User: What surface of the bacterial PqqA binding protein does this nanobody cover?
Target: MAALTTQTIVRLTPTYRLQWEPVQNAYVLLYPEGMVTLNATAGEILTRCDGMHRVAEIIADLQRLYPETDAATHLSADVLEFMEIARNEGWLRTV
Starting nanobody: QVQLVESGGGLVQPGRSLRLSCAASGYTSRDHTMAWYRQAPGKQRELVASIKYRYILNYADSVKGRFTISRDNGKNTVYLQMNSLKPEDTAVYYCNVEEIDYWGQGTQVTVSS

Computed backbone of the complex, before any changes:
Amino acid sequence: MAALTTQTIVRLTPTYRLQWEPVQNAYVLLYPEGMVTLNATAGEILTRCDGMHRVAEIIADLQRLYPETDAATHLSADVLEFMEIARNEGWLRTV
Amino acid sequence: QVQLVESGGGLVQPGRSLRLSCAASGYTSRDHTMAWYRQAPGKQRELVASIKYRYILNYADSVKGRFTISRDNGKNTVYLQMNSLKPEDTAVYYCNVEEIDYWGQGTQVTVSS
């Protein structure tokens, strides 16, 4: 299984649906057997995993949302780390 | 050696807030599951909230919408923000790292008028 790179295109696996849950003030990932509650960063990444954008494009879009003084140096690594976790969990697949 | 140090407990009136902290030392993996449990007198210890991989959150039904778990990426510290506290939240709160089955000493939270 090849590691994800910034050139990879990813999509949310079709059996999962990402939603904002107002009661919890959090993103949730829904599937037939249950749900997963996610922090804001994970949710913002998954909203962009549409099968039409490379990881590099997703990272660039996310950089516009975060101040330069925060994890800008680590954003690429953090996004790739999360996407590998999400792929291993079956939430994402490569295109 | 691994140490987990809880802090932030105290006596507060119903409806108020507290923020608990759990500082981990000697163990630095950000990918491990950290959790808050609580134990009231005469009751079994119960999960309150957990955070896995920094991204996956879980809450007991009794605290959803009132409590928030978070992790400081620059520190090995996990927080529990407890809003709208009720007398039923009175307990000793424990920090736990699941992968090594290690527990802190606990911090007392008392919610009383």
């Amino acid at each position: 299984m090849a590691a994800l790179t910034t050139q990879t295109i990813v999509r949310l696996t079709p059996t999962y649906r990402l939603q904002w849950e107002p009661v919890q003030n959090a993103y949730v990932l829904l599937y037939p057997e249950g749900m997963v509650t996610l922090n804001a960063t994970a949710g913002e990444i998954l909203t962009r995993c549409d099968g039409m954008h490379r990881v590099a494009e997703i990272i660039a879009d996310l950089q516009r949302l975060y101040p330069e003084t925060d994890a800008a140096t680590h954003l690429s690594a953090d996004v790739l780390e999360f996407m590998e976790i999400a792929r291993n969990e079956g939430w994402l697949r490569t295109v | 050696q691994v140490q987990l140090v809880e802090s932030g407990g105290g006596l507060v009136q119903p409806g108020r807030s507290l923020r608990l902290s759990c500082a981990a030392s000697g163990y630095t993996s950000r990918d491990h599951t950290m959790a808050w449990y609580r134990q009231a007198p005469g009751k079994q210890r119960e999960l309150v909230a957990s955070i896995k991989y920094r991204y996956i959150l879980n809450y007991a039904d009794s605290v959803k919408g009132r409590f928030t778990i978070s992790r400081d990426n620059g520190k090995n510290t996990v927080y529990l923000q407890m809003n709208s506290l009720k007398p039923e939240d009175t307990a000793v709160y424990y920090c736990n790292v699941e992968e090594i089955d290690y527990w802190g000493q606990g911090t007392q939270v008392t919610v009383s008028s």

Reply: It covers a strand edge and two neighbouring helices, mainly through its CDR2 loop, which pairs backbone to backbone with target Thr37 and Asn39. Numbering is sequential along each chain, not an antibody scheme. All structures and binding effects here are computed, not measured.

User: Take isoleucine in place of the binder's Arg30 in CDR1, which grazes target Glu81, and glutamine in place of Arg54 in CDR2, which forms salt bridges with target Asp78 and Glu81. Is the binder stickier?

Reply: No, it is predicted to be less sticky, with no reliable pose. Losing two positive charges beside an acidic patch probably hurts.

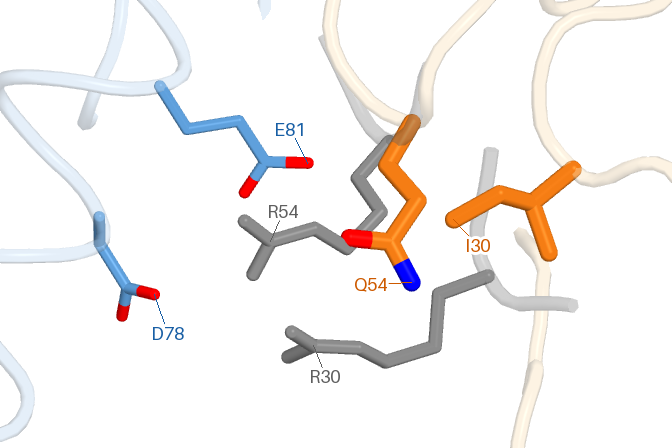
Isoleucine 30 and glutamine 54 near target Asp78 and Glu81, with old side chains gray, new ones orange and target residues blue. Each close-up shows one of several predicted models, with close polar atoms joined by dashes; a bond that most other predictions lack is treated as absent in the text.

User: Next come asparagine in place of Tyr55, which lies against target Ala42, Phe82 and Ile85 and hydrogen-bonds to Glu81, and glutamine in place of Leu57, which covers target Thr37, Leu38 and Asn39. Better, worse or the same?

Reply: Far worse, by prediction, and the binding mode is uncertain. Polar amides likely cover these largely nonpolar surfaces poorly.

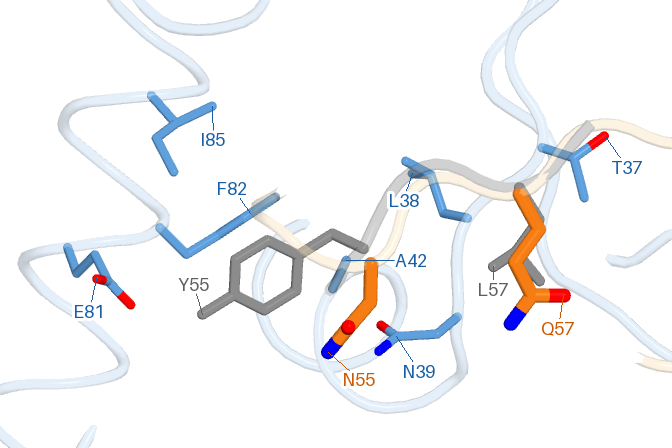
Asparagine 55 and glutamine 57, laid onto the earlier pose, near target Thr37, Ala42 and Phe82.

User: Consider tryptophan in place of that Tyr55, valine in place of Leu57, and asparagine in place of Asp101, a CDR3 residue without steady contact. Keep, cut or indifferent?

Reply: Keep; predicted binding improves, making this the current lead. Trp55 gives up the Glu81 hydrogen bond but adds target Thr41 and Asp78, while Val57 retains Thr37 and Leu38. The broader ring may fill the space between the helices better, though no edit is isolated.

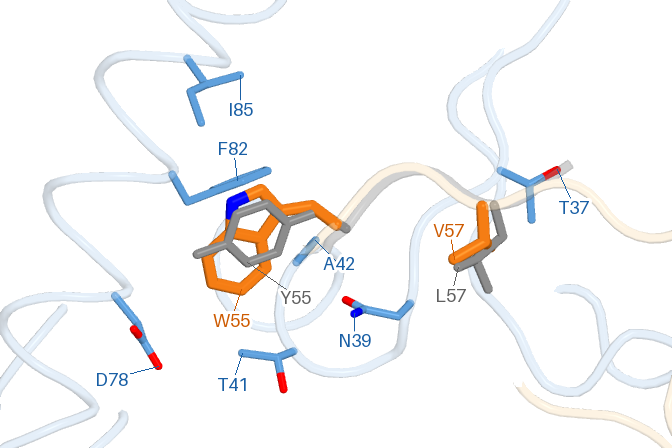
Tryptophan 55 and valine 57 near target Thr37, Thr41, Asp78 and Phe82.

User: Does lysine in place of Arg54, now paired with target Asp78, plus asparagine in place of Ile100, which has no steady contact in CDR3, make it stickier?

Reply: Yes, stickier in the model, and both edits join the current lead. Lys54 keeps the salt bridge and the backbone hydrogen bond to target Asn39, and Asn100 stays clear. The contacts don't explain the gain.

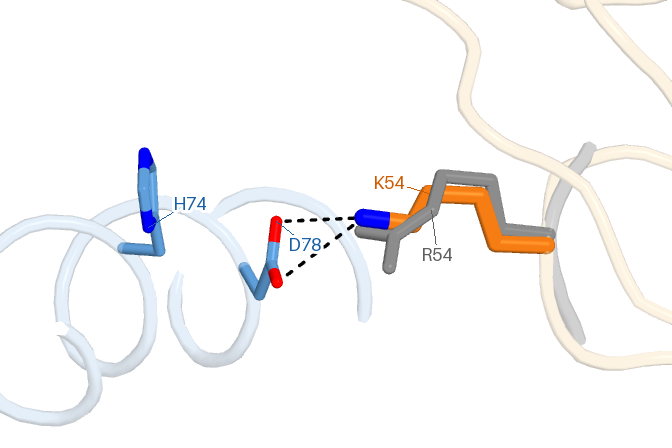
Lysine 54 near target His74 and Asp78.

User: How does the binder compare with asparagine in place of Lys54, Asp78's partner, and isoleucine in place of Trp55, which spans both target helices?

Reply: Far worse, the predictions say, with no dependable placement. Removing the charge and the broad ring together probably leaves little to hold the helices.

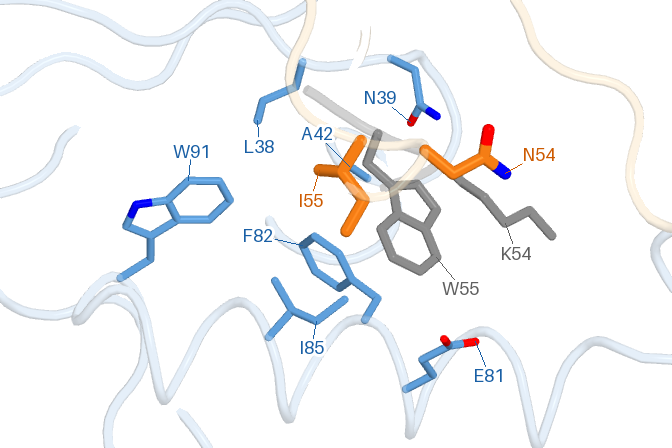
Asparagine 54 and isoleucine 55 near target Asn39, Ala42 and Phe82.

User: What is the call on aspartate in place of His32, a CDR1 residue without steady contact, with tyrosine in place of Trp55 at the helices and leucine in place of Val57 on the strand?

Reply: Cut; computed binding worsens. The restored residues resume their starting contacts and Asp32 adds none, while the binder's framework Gly65 loses a backbone bond to target Val23. The earlier pair may seat the nanobody less well.

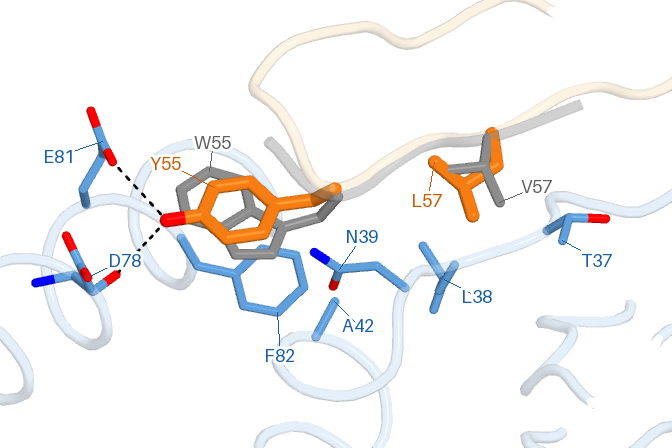
Tyrosine 55 and leucine 57 near target Thr37, Asn39, Glu81 and Phe82.

User: Is it stickier with methionine in place of Tyr53, which rests against target Ile85, and glutamate in place of Trp55, beside target Phe82?

Reply: No, far less sticky by prediction, and no clear pose emerges. Glutamate likely suffers among nonpolar side chains and near the target's acidic Asp78 and Glu81.

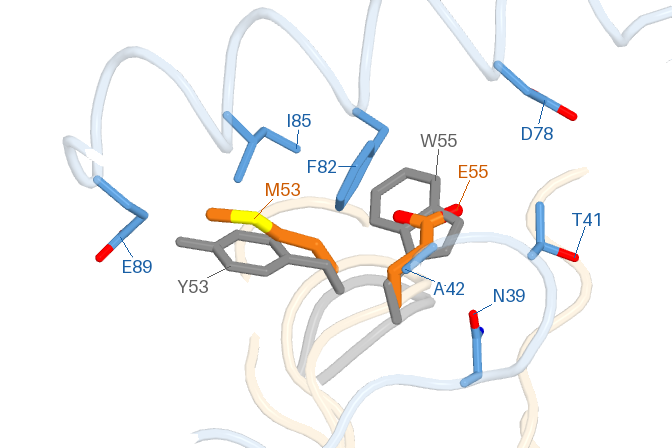
Methionine 53 and glutamate 55 near target Asp78, Phe82 and Ile85.

User: Better or worse with asparagine in place of Tyr53, beside target Ile85, and methionine in place of Ile56, which meets target Val36, Leu38 and Trp91?

Reply: Worse, as modelled. Asn53 only brushes Ile85, and Met56 loses Leu38. Thinner nonpolar contact at both sites may be the cost.

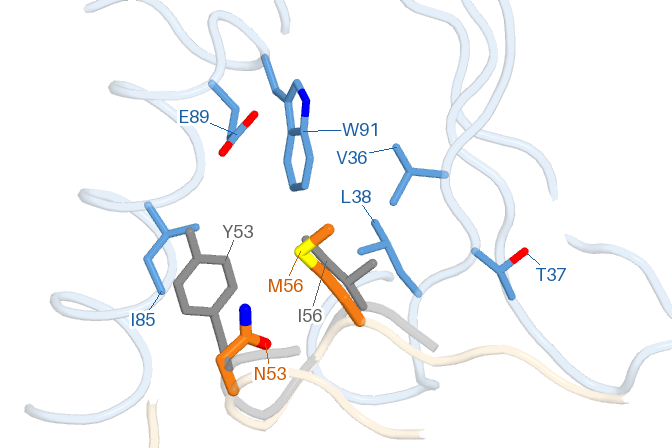
Asparagine 53 and methionine 56 near target Val36, Leu38, Ile85 and Trp91.

User: Keep or cut valine in place of that Ile56, with tyrosine in place of Val57, which sits against target Thr37 and Leu38?

Reply: Cut; predicted binding falls sharply and the pose is unresolved. Valine may underfill the patch by Trp91, while tyrosine may crowd the strand pairing.

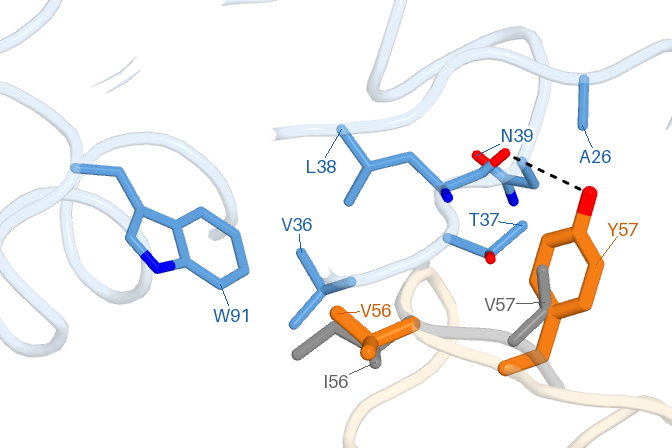
Valine 56 and tyrosine 57 near target Val36, Thr37, Leu38 and Trp91.

User: Does tryptophan in place of Tyr53, at target Ile85, with isoleucine in place of Tyr59, which skims target Gln24, add stickiness?

Reply: No, it is expected to be much less sticky. Trp53 also reaches target Glu89, but Ile59 makes no steady contact, and the binder's Val57 and Gly65 lose target Leu38 and Val23 respectively. The nanobody may shift away from the strand.

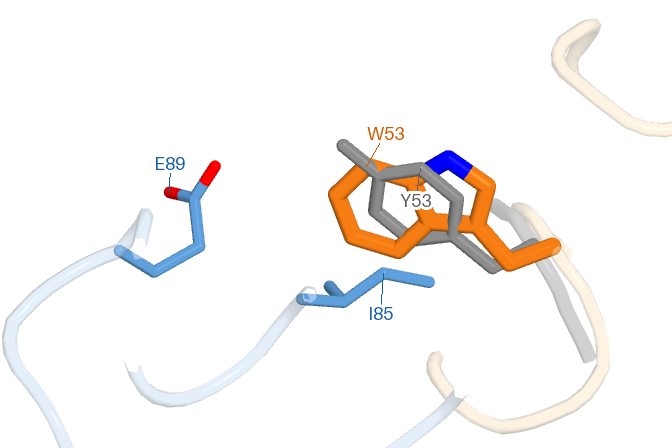
Tryptophan 53 near target Ile85 and Glu89.

User: How about glutamate in place of Tyr53, isoleucine in place of Val57 and tryptophan in place of Tyr59, facing target Ile85, the strand and Gln24 respectively?

Reply: Far worse in the predictions, despite added contacts. Ile57 gains target Asn39, and Trp59 hydrogen-bonds to Gln24 and touches Ala26. Glu53 still meets Ile85, where a charge may be unwelcome.

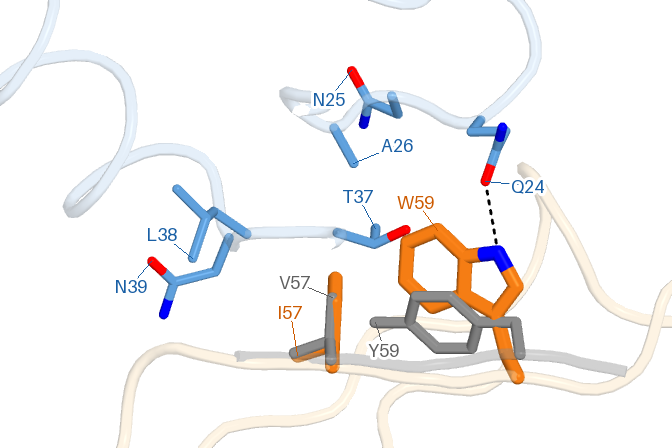
Isoleucine 57 and tryptophan 59 near target Gln24, Ala26, Thr37 and Asn39.

User: Give me a call on isoleucine in place of Thr28, which has no steady contact in CDR1, and phenylalanine in place of Tyr53, next to target Ile85.

Reply: Keep; modelled binding improves, and both enter the current lead. Phe53 still meets Ile85, and Ile28 stays off the target. A ring without the hydroxyl may suit that nonpolar neighbour, but the contacts don't settle which edit helps.

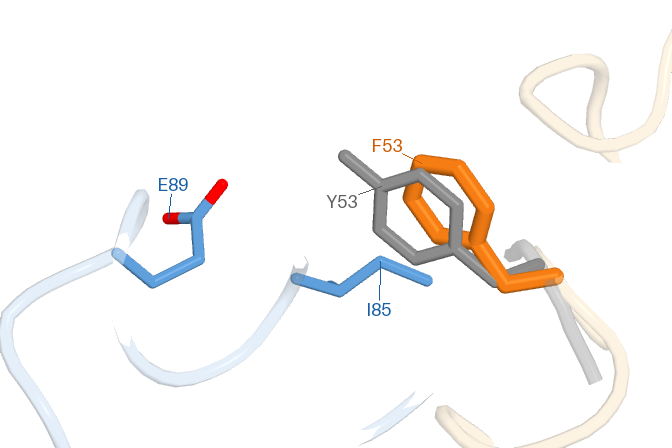
Phenylalanine 53 near target Ile85 and Glu89.

User: Is it stickier with arginine in place of Lys54, paired with target Asp78, and tyrosine in place of Trp55, against target Thr41, Ala42, Asp78 and Phe82?

Reply: No, less sticky as computed. Both new residues bond to Glu81, but Thr41 contact disappears, as does the bond from binder Gly65 to target Asn25. Fit may matter more here than extra polar bonds.

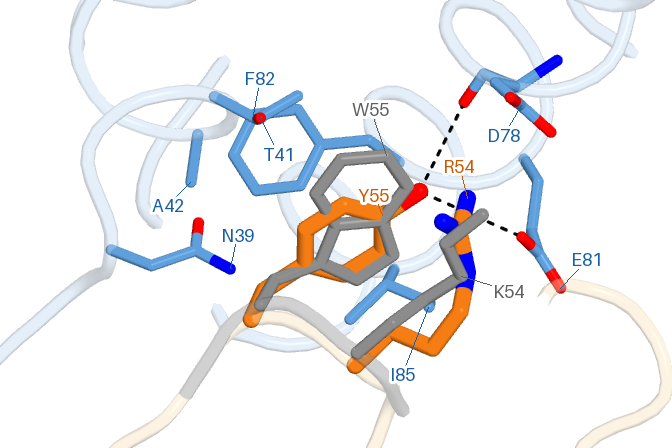
Arginine 54 and tyrosine 55 near target Thr41, Asp78, Glu81 and Phe82.

User: Better, worse or the same with methionine in place of Ile56, against target Val36 and Trp91, and glutamate in place of Tyr59, lightly touching target Gln24?

Reply: Far worse by prediction, without a trustworthy pose. Flexible methionine may fit less snugly than isoleucine, though glutamate could be equally responsible.

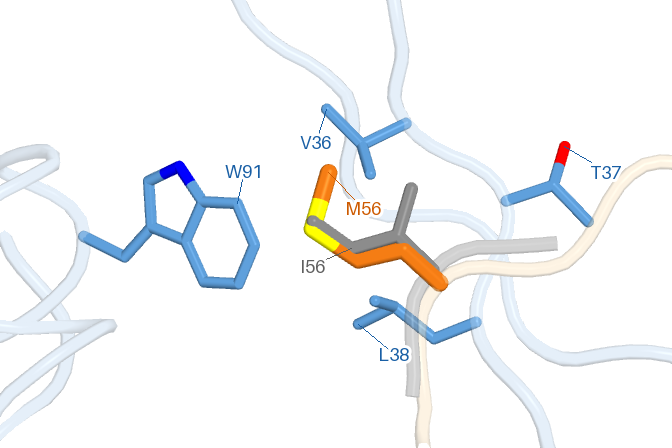
Methionine 56 near target Val36, Leu38 and Trp91.

User: Keep or cut valine in place of Phe53, on target Ile85, and leucine in place of Val57, on target Thr37 and Leu38?

Reply: Cut; expected binding drops steeply. Val53 still touches Ile85 and Leu57 adds Asn39, so the contacts don't explain it. Valine may simply cover less than a ring.

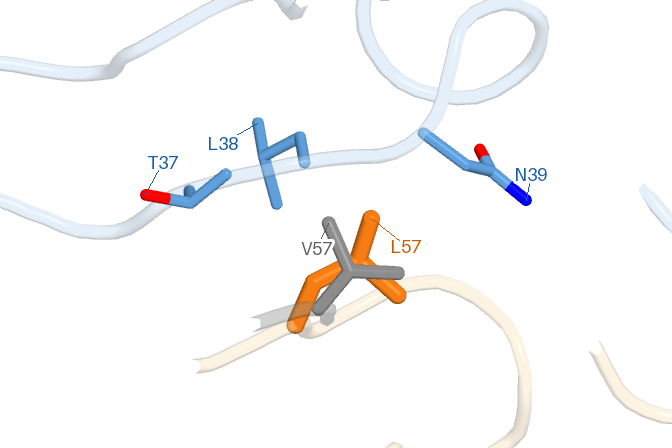
Leucine 57 near target Thr37, Leu38 and Asn39.

User: Does histidine in place of Lys54, Asp78's partner, with leucine in place of Ile56, beside target Val36 and Trp91, make it stickier?

Reply: No, much less sticky in the model. The salt bridge vanishes, Leu56 only grazes the strand, and binder Gly65 loses target Asn25, although Trp55 gains target Leu38 and Trp91. Mostly neutral histidine and leucine's different branching probably both fit poorly.

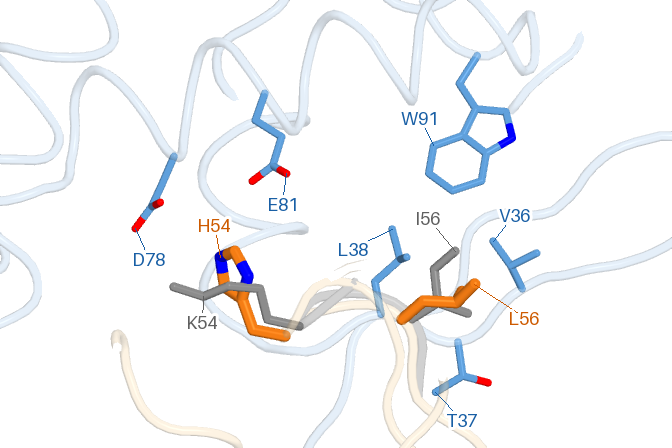
Histidine 54 and leucine 56 near target Val36, Asp78 and Trp91.

User: How do tryptophan in place of Phe53, asparagine in place of Ile56 and serine in place of Val57 compare? The old residues cover target Ile85, Trp91 and Leu38 respectively.

Reply: Far worse, as predicted binding goes, and the placement is doubtful. Two small polar residues likely strip the nonpolar support from the strand pairing.

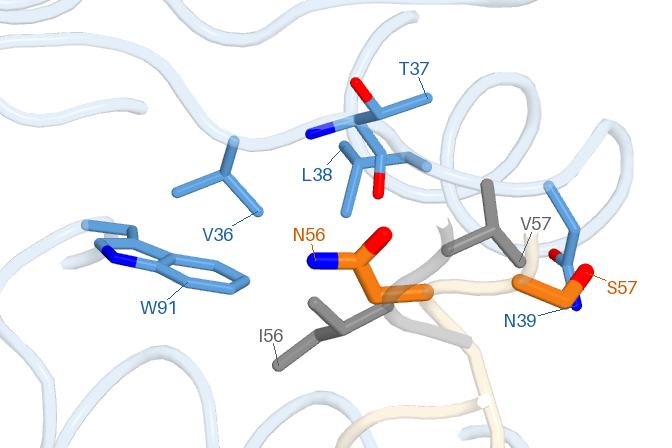
Asparagine 56 and serine 57 near target Val36, Thr37, Leu38 and Trp91.

User: And the call on tyrosine in place of Trp55, between the helices, with arginine in place of Ile56, against target Val36 and Trp91?

Reply: Cut; computed binding worsens greatly. Tyr55 trades target Thr41 and Asp78 for Ile85, Arg56 loses Trp91, and binder Gly65 loses target Asn25. The binder's Arg30 and Phe53 gain target Ile85 and Glu89 respectively, but that likely cannot offset a charge on a nonpolar patch.

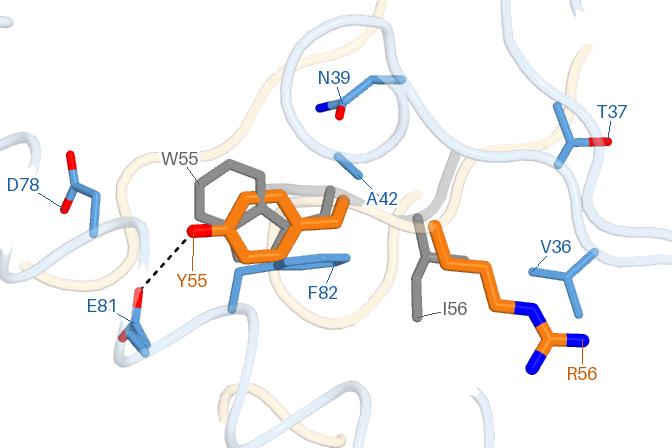
Tyrosine 55 and arginine 56 near target Val36, Ala42, Asp78 and Phe82.

User: Which design is best overall?

Reply: The one carrying Ile28, Phe53, Lys54, Trp55, Val57, Asn100 and Asn101. It is predicted to bind far better than the start, with moderate confidence in its interface.
Final nanobody: QVQLVESGGGLVQPGRSLRLSCAASGYISRDHTMAWYRQAPGKQRELVASIKFKWIVNYADSVKGRFTISRDNGKNTVYLQMNSLKPEDTAVYYCNVEENNYWGQGTQVTVSS

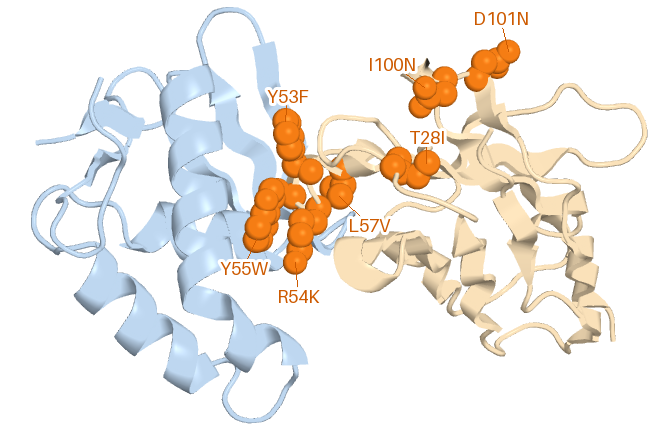
The whole final complex, with the target pale blue, the binder pale orange and side chains that differ from the start as orange spheres.

User: What does this target want from a binder?

Reply: The predictions favor a CDR2 whose positions 55 and 57 pair their backbones with target Asn39 and Thr37. They favor phenylalanine at 53 against target Ile85, positively charged lysine at 54 for Asp78, and a broad tryptophan at 55 over Thr41, Ala42 and Phe82. Isoleucine suits 56, against Val36 and Trp91, and compact valine suits 57. At the edges, the binder's Arg30 pairs with target Glu81, and its framework Lys64 and Gly65 meet target Val23 to Asn25.

Since edits always come in groups, each preference is an inference. The predictions argue against losing the charge at 54, dropping the ring at 53 or 55, replacing Ile56 or Tyr59, and putting bulkier or polar residues at 57. Extra contacts alone do not promise better predicted binding.